# A nanobody against the arginine-bearing loop of an LGFP repeat protein

An arginine stands out at this site, set in a loop between a glutamate and a glycine and offering a partner both a long charged side chain and backbone groups for hydrogen bonding. It belongs to the target, an LGFP repeat-containing protein from Brevibacterium (possibly a single domain of it). Every structure and binding change described here came from a computational prediction, and none was observed in an experiment.

Target: MSGIISYSAGTGAWSIYGPIGRAWKADGWERSAARLPTSNQDCGLIRGGCYQKFEGGSMHWTQSTGAHFTQGRIQRAWRTQGYERGRLGYPTSDEYSSGANKRQNYEGGYILWSSKAGARIFYS

Starting nanobody: QVQLVESGGGLVQPRGSLRLSCAASGFTFSTAAMSWYRQAPGKEREMVSTISHNGGSTNYSDSVKGRFTISRDNAKNTVYLHMNSLKPEDTAVYYCNAYEGGNRPWGQGTQVTVSS

Backbone model:
């Protein structure tokens, strides 16, 4: 497994590797919404998942879902459900615009957010 | 300071039932999803069930689905695990925790022993 170390005085030194590392690099490295990593990868999640924390949010990966970044109000709503341990499970898409909403899909449903309605959770 | 106090464990015969309780303090309980975990001797701690912050959704591991029920009472800052149809394989120390992108400090847990 090849990887790199991300370093800054503000965030410290953290490894970048594997599918999460590739997704972060594809999003634009430190210029992406994630910005810099703030942790190493933790692959002890349920159902074989891994995650890594970043300044802008978190990236979660499983073999079946791929690596997806969560942030902001949608991530807070996902947190109230227990993150990957709740009924929604892992994210299956990145956040995207859906009409007036931001939307992110999960194994067990999706979350919509807009400034008018707030976060709303829908289960499959 | 966060405190999680589990209780209600004990020795029970197979097919028996138990109700576990977890009293939580030191954080805003009503905004946190809560989970039950268990750890059998020589095994890793594993998630058993998760309940959303308001109780609106639940999740169960396959090994307990249909037998265990998680619930919560936000007025009492308490999460429960009703365990039915208990098996010797359910023998473990049971813990609760608030999973918010990392676990809070673990409590002492409560021992459940199902006689074979």
């Amino acid at each position: 497994m090849s990887g790199i170390i991300s370093y800054s005085a503000g965030t410290g030194a953290w490894s970048i590797y594997g599918p999460i590392g590739r997704a972060w690099k594809a999003d634009g490295w430190e210029r992406s919404a994630a910005r810099l990593p703030t942790s190493n990868q933790d692959c002890g999640l349920i159902r074989g998942g891994c995650y890594q924390k970043f300044e802008g949010g978190s990236m979660h990966w499983t073999q079946s879902t791929g690596a997806h970044f969560t942030q902001g109000r949608i991530q807070r709503a996902w947190r109230t459900q227990g993150y990957e341990r709740g009924r929604l499970g892992y994210p299956t898409s990145d956040e995207y615009s859906s009409g007036a909403n931001k939307r992110q899909n999960y194994e067990g449903g999706y979350i919509l957010w807009s400034s008018k309605a707030g976060a709303r959770i829908f289960y499959s | 300071q966060v405190q999680l106090v589990e209780s209600g464990g004990g020795l029970v015969q197979p097919r028996g039932s138990l109700r576990l309780s977890c009293a939580a303090s030191g954080f805003t309980f009503s905004t946190a999803a809560m989970s039950w975990y268990r750890q059998a001797p020589g095994k890793e701690r594993e998630m058993v069930s998760t309940i959303s912050h308001n109780g609106g959704s639940t999740n169960y591991s396959d090994s307990v689905k249909g037998r265990f029920t998680i619930s919560r009472d936000n007025a009492k800052n308490t999460v429960y695990l009703h365990m039915n149809s208990l098996k010797p394989e359910d023998t473990a120390v049971y813990y609760c925790n608030a999973y918010e992108g990392g676990n809070r400090p673990w409590g002492q847990g409560t021992q459940v022993t199902v006689s074979s």

Numbering runs sequentially along each chain and follows no antibody scheme. The arginine is the target's Arg85, and its loop follows a helical stretch containing Thr80 and Gln81. All mutations were in the binder, and each candidate was built on, and compared with, the best design so far.

## CDR2 and CDR3 around the Arg85 loop

The predicted outcome of Thr31→Asp, Thr50→Asn and Gly101→Glu for engagement of the target was an improvement. The binder's Thr50 had hydrogen-bonded to the backbone of target Arg85. Asn50 bonded to the backbone of target Gln81 instead, while still resting against Arg85 and Gly86. In CDR3, Glu101 traded the glycine's backbone bonds to target Tyr51 and Lys53 for packing and a hydrogen bond with Tyr83.

In CDR1, Asp31 lost the threonine's faint touch on target Thr80, and in CDR2, Asn59 gave up its bond to the backbone of target Gly86. No one mutation could be credited, and all three were carried forward.

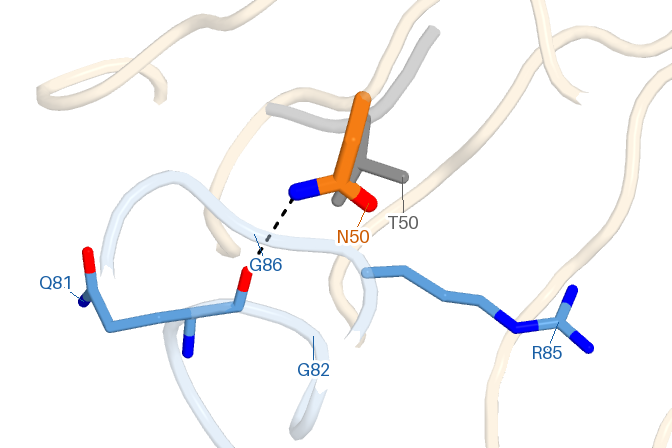
Thr50→Asn beside target Gln81, Gly82, Arg85 and Gly86, with the old side chain in gray, the new one in orange and target residues in blue. Only one of the repeated predictions is pictured each time, with dashes for its possible hydrogen bonds; the text follows the consensus of the predictions, so the two can differ.

Given Ser57→Asp and Glu101→Asp, the model expected essentially unaltered binding. Asp57 kept the serine's hydrogen bond to target Tyr123, packed against it and Arg87, and formed a salt bridge with that arginine. However, the shorter Asp101 only grazed target Lys53 and Tyr83, and the binder's Asn50 stopped packing against Gly86. Gains and losses may have cancelled, and neither mutation was kept.

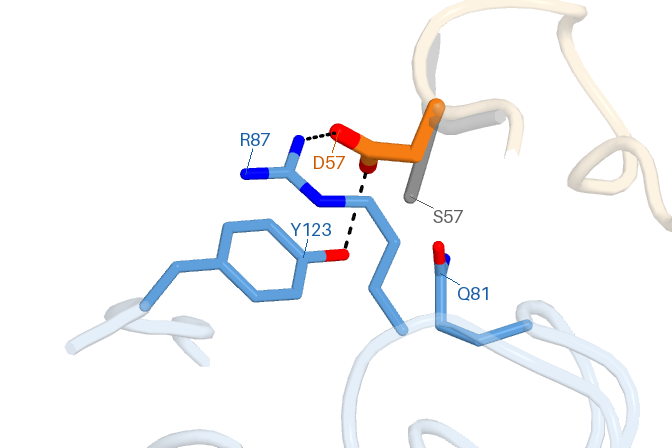
Ser57→Asp with target Gln81, Arg87 and Tyr123.

In silico, Asn50→Gln, Ser52→Asn and Tyr99→Trp lowered affinity sharply. The model could not place this candidate reliably, so its contacts were unknown. The binder's Ser52 had rested on target Gln81, next to Asn50's backbone bond, and its Tyr99 had lain along target Gly82, Tyr83 and Arg85 while bonding to Glu84. Every replacement was larger, which suggested crowding without showing where.

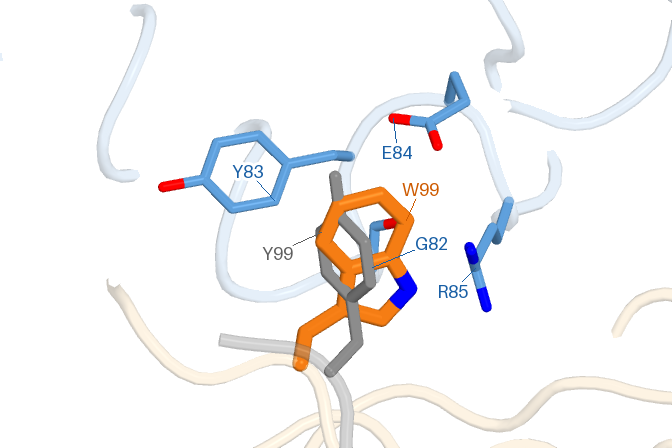
Tyr99→Trp laid onto the earlier design's pose, with target Gly82, Tyr83, Glu84 and Arg85.

For Asn59→Tyr alone, the predicted outcome was a large loss, with no trustworthy binding arrangement. The binder's Asn59 had hydrogen-bonded to the backbone of target Arg85 and Arg87 and packed against Gly86 and Arg87. A short amide can both donate and accept bonds close to a backbone, and a long aromatic side chain probably could not reproduce that geometry.

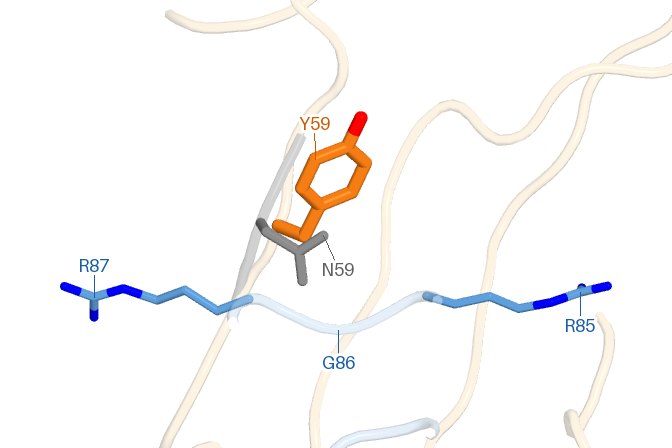
Asn59→Tyr laid onto the earlier design's pose, with target Arg85, Gly86 and Arg87.

With Asn50→Gln, Tyr99→Phe and Gly102→Asp, the model expected greatly diminished binding. It found no convincing complex. Phenylalanine lacked the hydroxyl available for Tyr99's bond to target Glu84, and aspartate added bulk and charge where the binder's Gly102 had brushed target Tyr51 and Lys53. Gln50 was common to this and an earlier large loss, which made it suspect, although it was never tested alone.

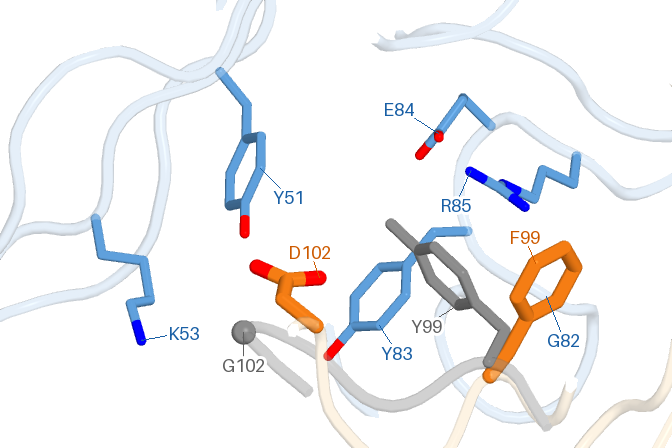
Tyr99→Phe and Gly102→Asp laid onto the earlier design's pose, with target Tyr51, Lys53, Gly82, Tyr83, Glu84 and Arg85.

## CDR2 and its neighbours near Gln81 and Arg87

In silico, Asn54→Asp raised affinity, and this candidate became the best design so far. Neither residue at this CDR2 position made a lasting contact with the target, so contacts did not explain the gain. Longer-range attraction to an arginine-rich site was one possibility.

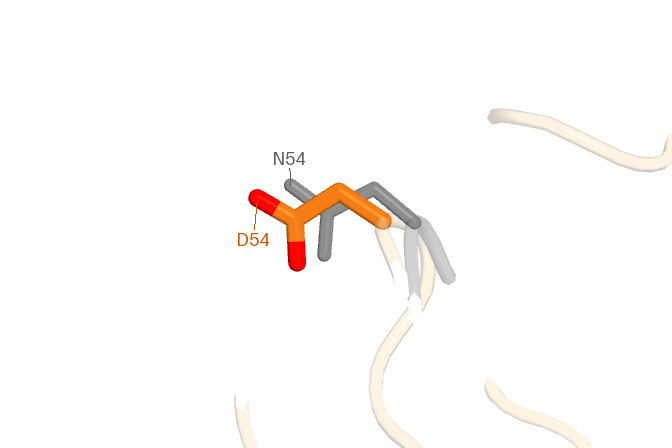
Asn54→Asp, with no target residue near enough to be drawn.

The computed outcome of Asn50→Asp, Ser57→Thr and Asn59→His was a steep loss of engagement. No dependable pose emerged. Aspartate is about the size of asparagine but normally cannot donate a hydrogen bond, which may have mattered opposite the backbone of target Gln81. Histidine also put a ring where Asn59 had met the target's loop, and threonine added a branch at the contact with target Tyr123. Any of these could have contributed.

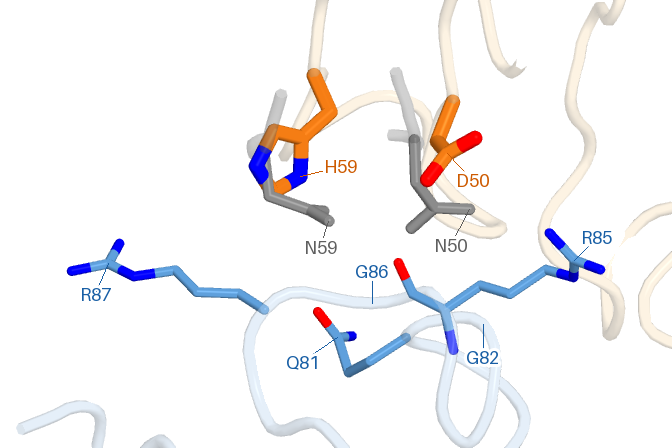
Asn50→Asp and Asn59→His with target Gln81, Gly82, Arg85, Gly86 and Arg87.

Given Ser57→Asn and Glu101→Asp, the model expected about the same binding, and the candidate was set aside. Asn57 extended the serine's hydrogen bonding from target Tyr123 to Gln81 and Arg87. Glu101 had by now been packing against target Lys53 and Tyr83 and bonding to target Ser58, whereas Asp101 only skimmed Arg79 and Tyr83. Once more, richer contacts at position 57 came with poorer ones at 101.

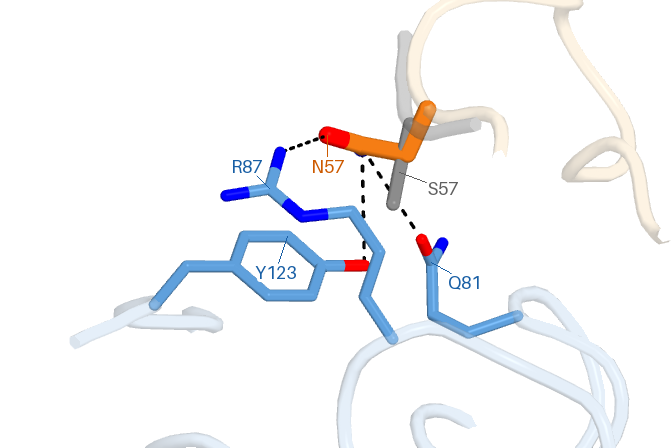
Ser57→Asn with target Gln81, Arg87 and Tyr123.

In silico, Ala33→Gln cut affinity severely. The binder's Ala33, in CDR1, had sat against target Gln81, and with glutamine there the model could not settle on a complex. The likeliest reading was that a methyl group fitted this space and a long polar side chain did not.

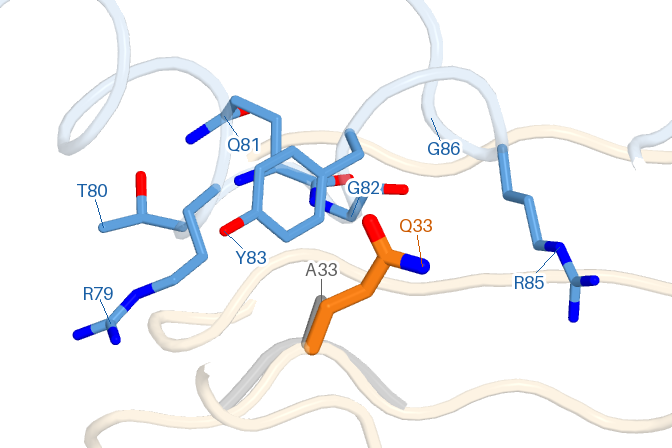
Ala33→Gln laid onto the earlier design's pose, with target Arg79 through Tyr83, Arg85 and Gly86.

The predicted outcome of Asn50→Trp, Tyr99→Gln and Glu100→Tyr was a major loss, again without a credible pose. Tryptophan put a large ring where Asn50 had fitted against target Gln81, Arg85 and Gly86. Glutamine removed the ring that had packed against target Tyr83 and Arg85, and Tyr100 could not supply Glu100's salt bridge to target Arg79. These effects could not be separated.

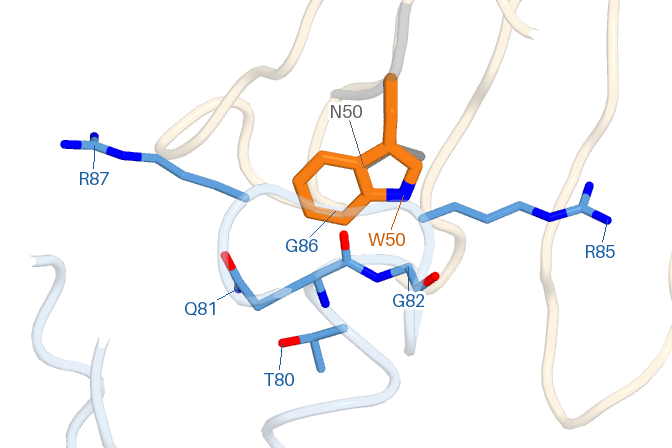
Asn50→Trp laid onto the earlier design's pose, with target Thr80, Gln81, Gly82, Arg85, Gly86 and Arg87.

Given Ser52→Ala, Ser57→Gly and Asn59→Asp, the model expected much weaker binding. Its placement of the binder was unreliable. The mutations removed the hydroxyls beside target Gln81 and Tyr123 and took away Asn59's side-chain donor. The positive charges of target Arg85 and Arg87 might seem to invite an acid, but Asn59 had bonded to their backbone, where a carboxylate could be repelled by carbonyl oxygens.

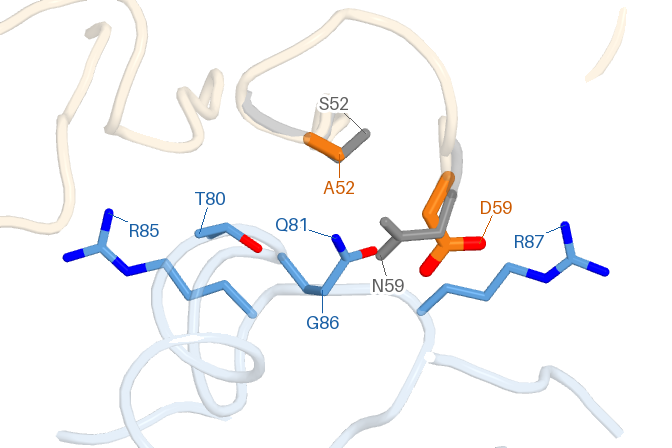
Asn59→Asp and Ser52→Ala with target Thr80, Gln81, Arg85, Gly86 and Arg87.

## CDR3 along the loop, and the Thr80 contact

In silico, Glu101→Leu left affinity about where it was, and the glutamate stayed. Leucine gave up the bond to target Ser58 and the packing against target Lys53, settling against Tyr51 and Tyr83 instead. Nonpolar contact with these rings apparently served as well as the polar arrangement, so a charge did not seem essential here.

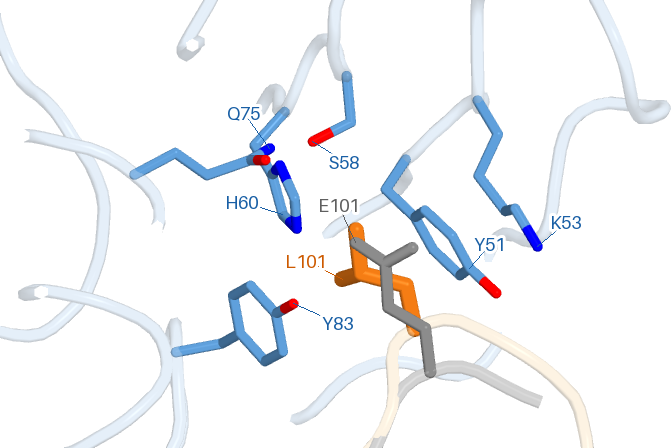
Glu101→Leu with target Tyr51, Lys53, Ser58, His60, Gln75 and Tyr83.

The modelled outcome of His53→Asp and Tyr99→Ser was a gain in engagement, and both were carried forward. The binder's Asp53 kept the histidine's packing and backbone-to-backbone hydrogen bond with target Thr80. Ser99 gave up the tyrosine's contacts with target Tyr83 and Arg85 and tucked against Gly82, while the binder's Gly102 gained a backbone bond to target Tyr51. A smaller residue may have let CDR3 settle differently, but the new negative charge could also have helped.

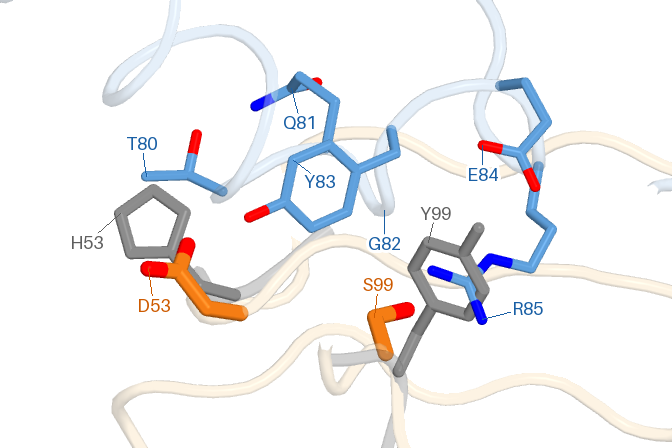
Tyr99→Ser and His53→Asp with target Thr80 through Arg85.

Given Ser99→Thr, the model expected far poorer binding. Threonine still packed against target Gly82, but the binder's Gly102 lost its bond to target Tyr51, and its Asn59 lost the one to the backbone of Arg87. Since the much larger tyrosine had been accommodated, size alone was an unlikely cause. Branching next to the backbone may have nudged the binder out of register.

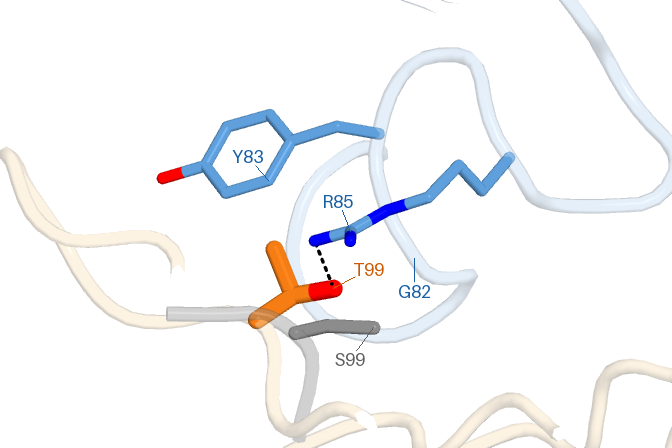
Ser99→Thr with target Gly82, Tyr83 and Arg85.

In silico, Arg104→Asn reduced affinity substantially. The binder's Arg104 had packed against target Arg85 despite their like charges. Asn104 made no persistent contact, the binder shifted, and Gly102's bond to target Tyr51 disappeared. Arginines can stack through their flat guanidinium groups, and the packing here may have outweighed the repulsion.

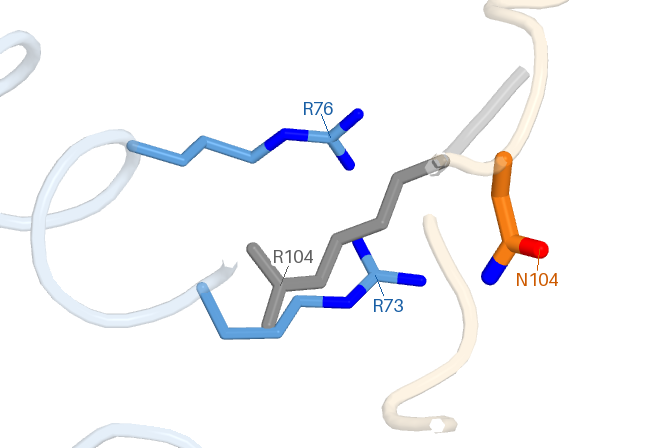
Arg104→Asn with the old binder laid onto the new pose, and target Arg73 and Arg76 drawn.

The predicted outcome of Ser57→Asp, Glu101→Leu and Arg104→Asn was another large loss. The model gave no reliable arrangement in which to follow the former contacts with target Tyr123, Lys53 and Arg85. Asp57 and Leu101 had each appeared in neutral candidates, so Asn104 was the main suspect.

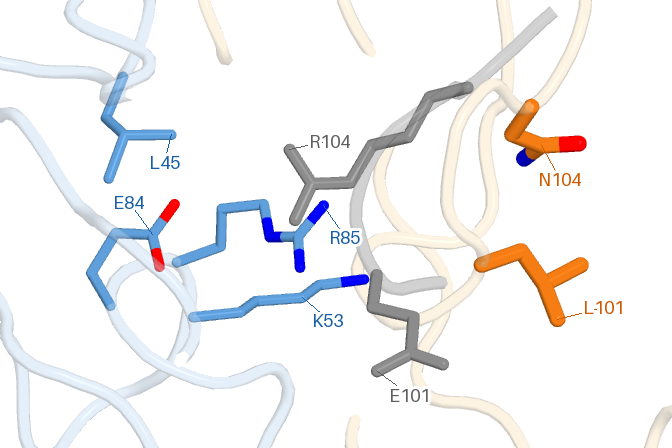
Glu101→Leu and Arg104→Asn laid onto the earlier design's pose, with target Leu45, Lys53, Glu84 and Arg85.

With Asp53→Leu and Ser99→Tyr, the model expected diminished binding. Leu53 preserved the packing and backbone bond with target Thr80, and Tyr99 traded Gly82 for target Tyr83 and Arg85. The binder's Asp31 even gained a backbone bond, and its Glu100 a salt bridge, to target Arg79. The contacts thus did not account for the decline, though it fitted a preference for Asp53, Ser99 or both.

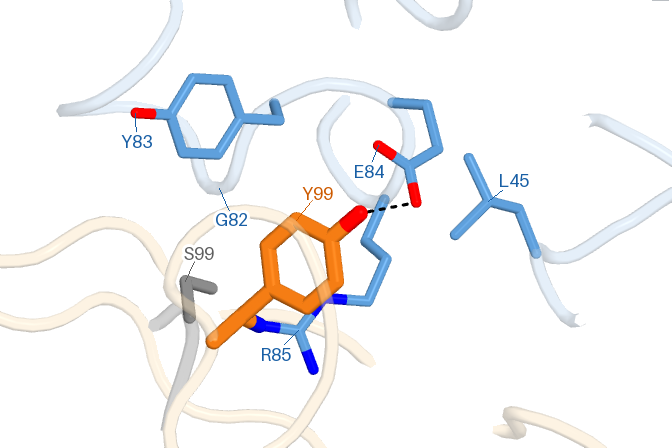
Ser99→Tyr with target Leu45, Gly82, Tyr83, Glu84 and Arg85.

## What this target wants from a binder

The best design overall carried Thr31→Asp, Thr50→Asn, His53→Asp, Asn54→Asp, Tyr99→Ser and Gly101→Glu. It was predicted to bind far better than the starting nanobody, with a confidently modelled interface.

Final nanobody: QVQLVESGGGLVQPRGSLRLSCAASGFTFSDAAMSWYRQAPGKEREMVSNISDDGGSTNYSDSVKGRFTISRDNAKNTVYLHMNSLKPEDTAVYYCNASEEGNRPWGQGTQVTVSS

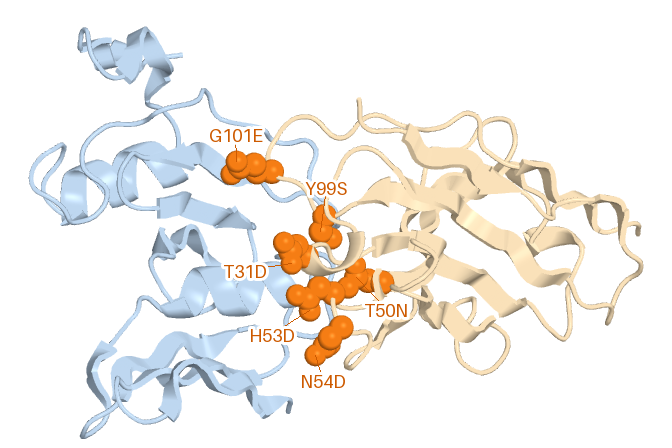
The whole final complex, with the target in pale blue, the binder in pale orange and side chains that differ from the start as orange spheres.

The predictions favored short polar side chains that met the target's backbone from Thr80 to Arg87. The binder's Asn50 and Asn59 were central to this, with small Ala33 and Ser52 beside target Gln81 and the backbone of Asp53 paired with Thr80. In CDR3 they favored Ser99 against target Gly82, Gly102 bonded to Tyr51, and Arg104 against Arg85, which framework Met47 also touched. An acid was preferred at binder position 54, away from direct contact. There was more latitude at 57, where serine, aspartate and asparagine all reached target Tyr123, and at 101, where leucine matched glutamate.

The clearest things to avoid, each predicted to be costly by itself, were glutamine at binder position 33, tyrosine at 59, threonine at 99 and asparagine at 104. Every candidate that replaced Asn50 also fared much worse in the model, though always alongside other mutations. Overall, the predictions favored a close fit to the target's backbone over added bulk or extra salt bridges.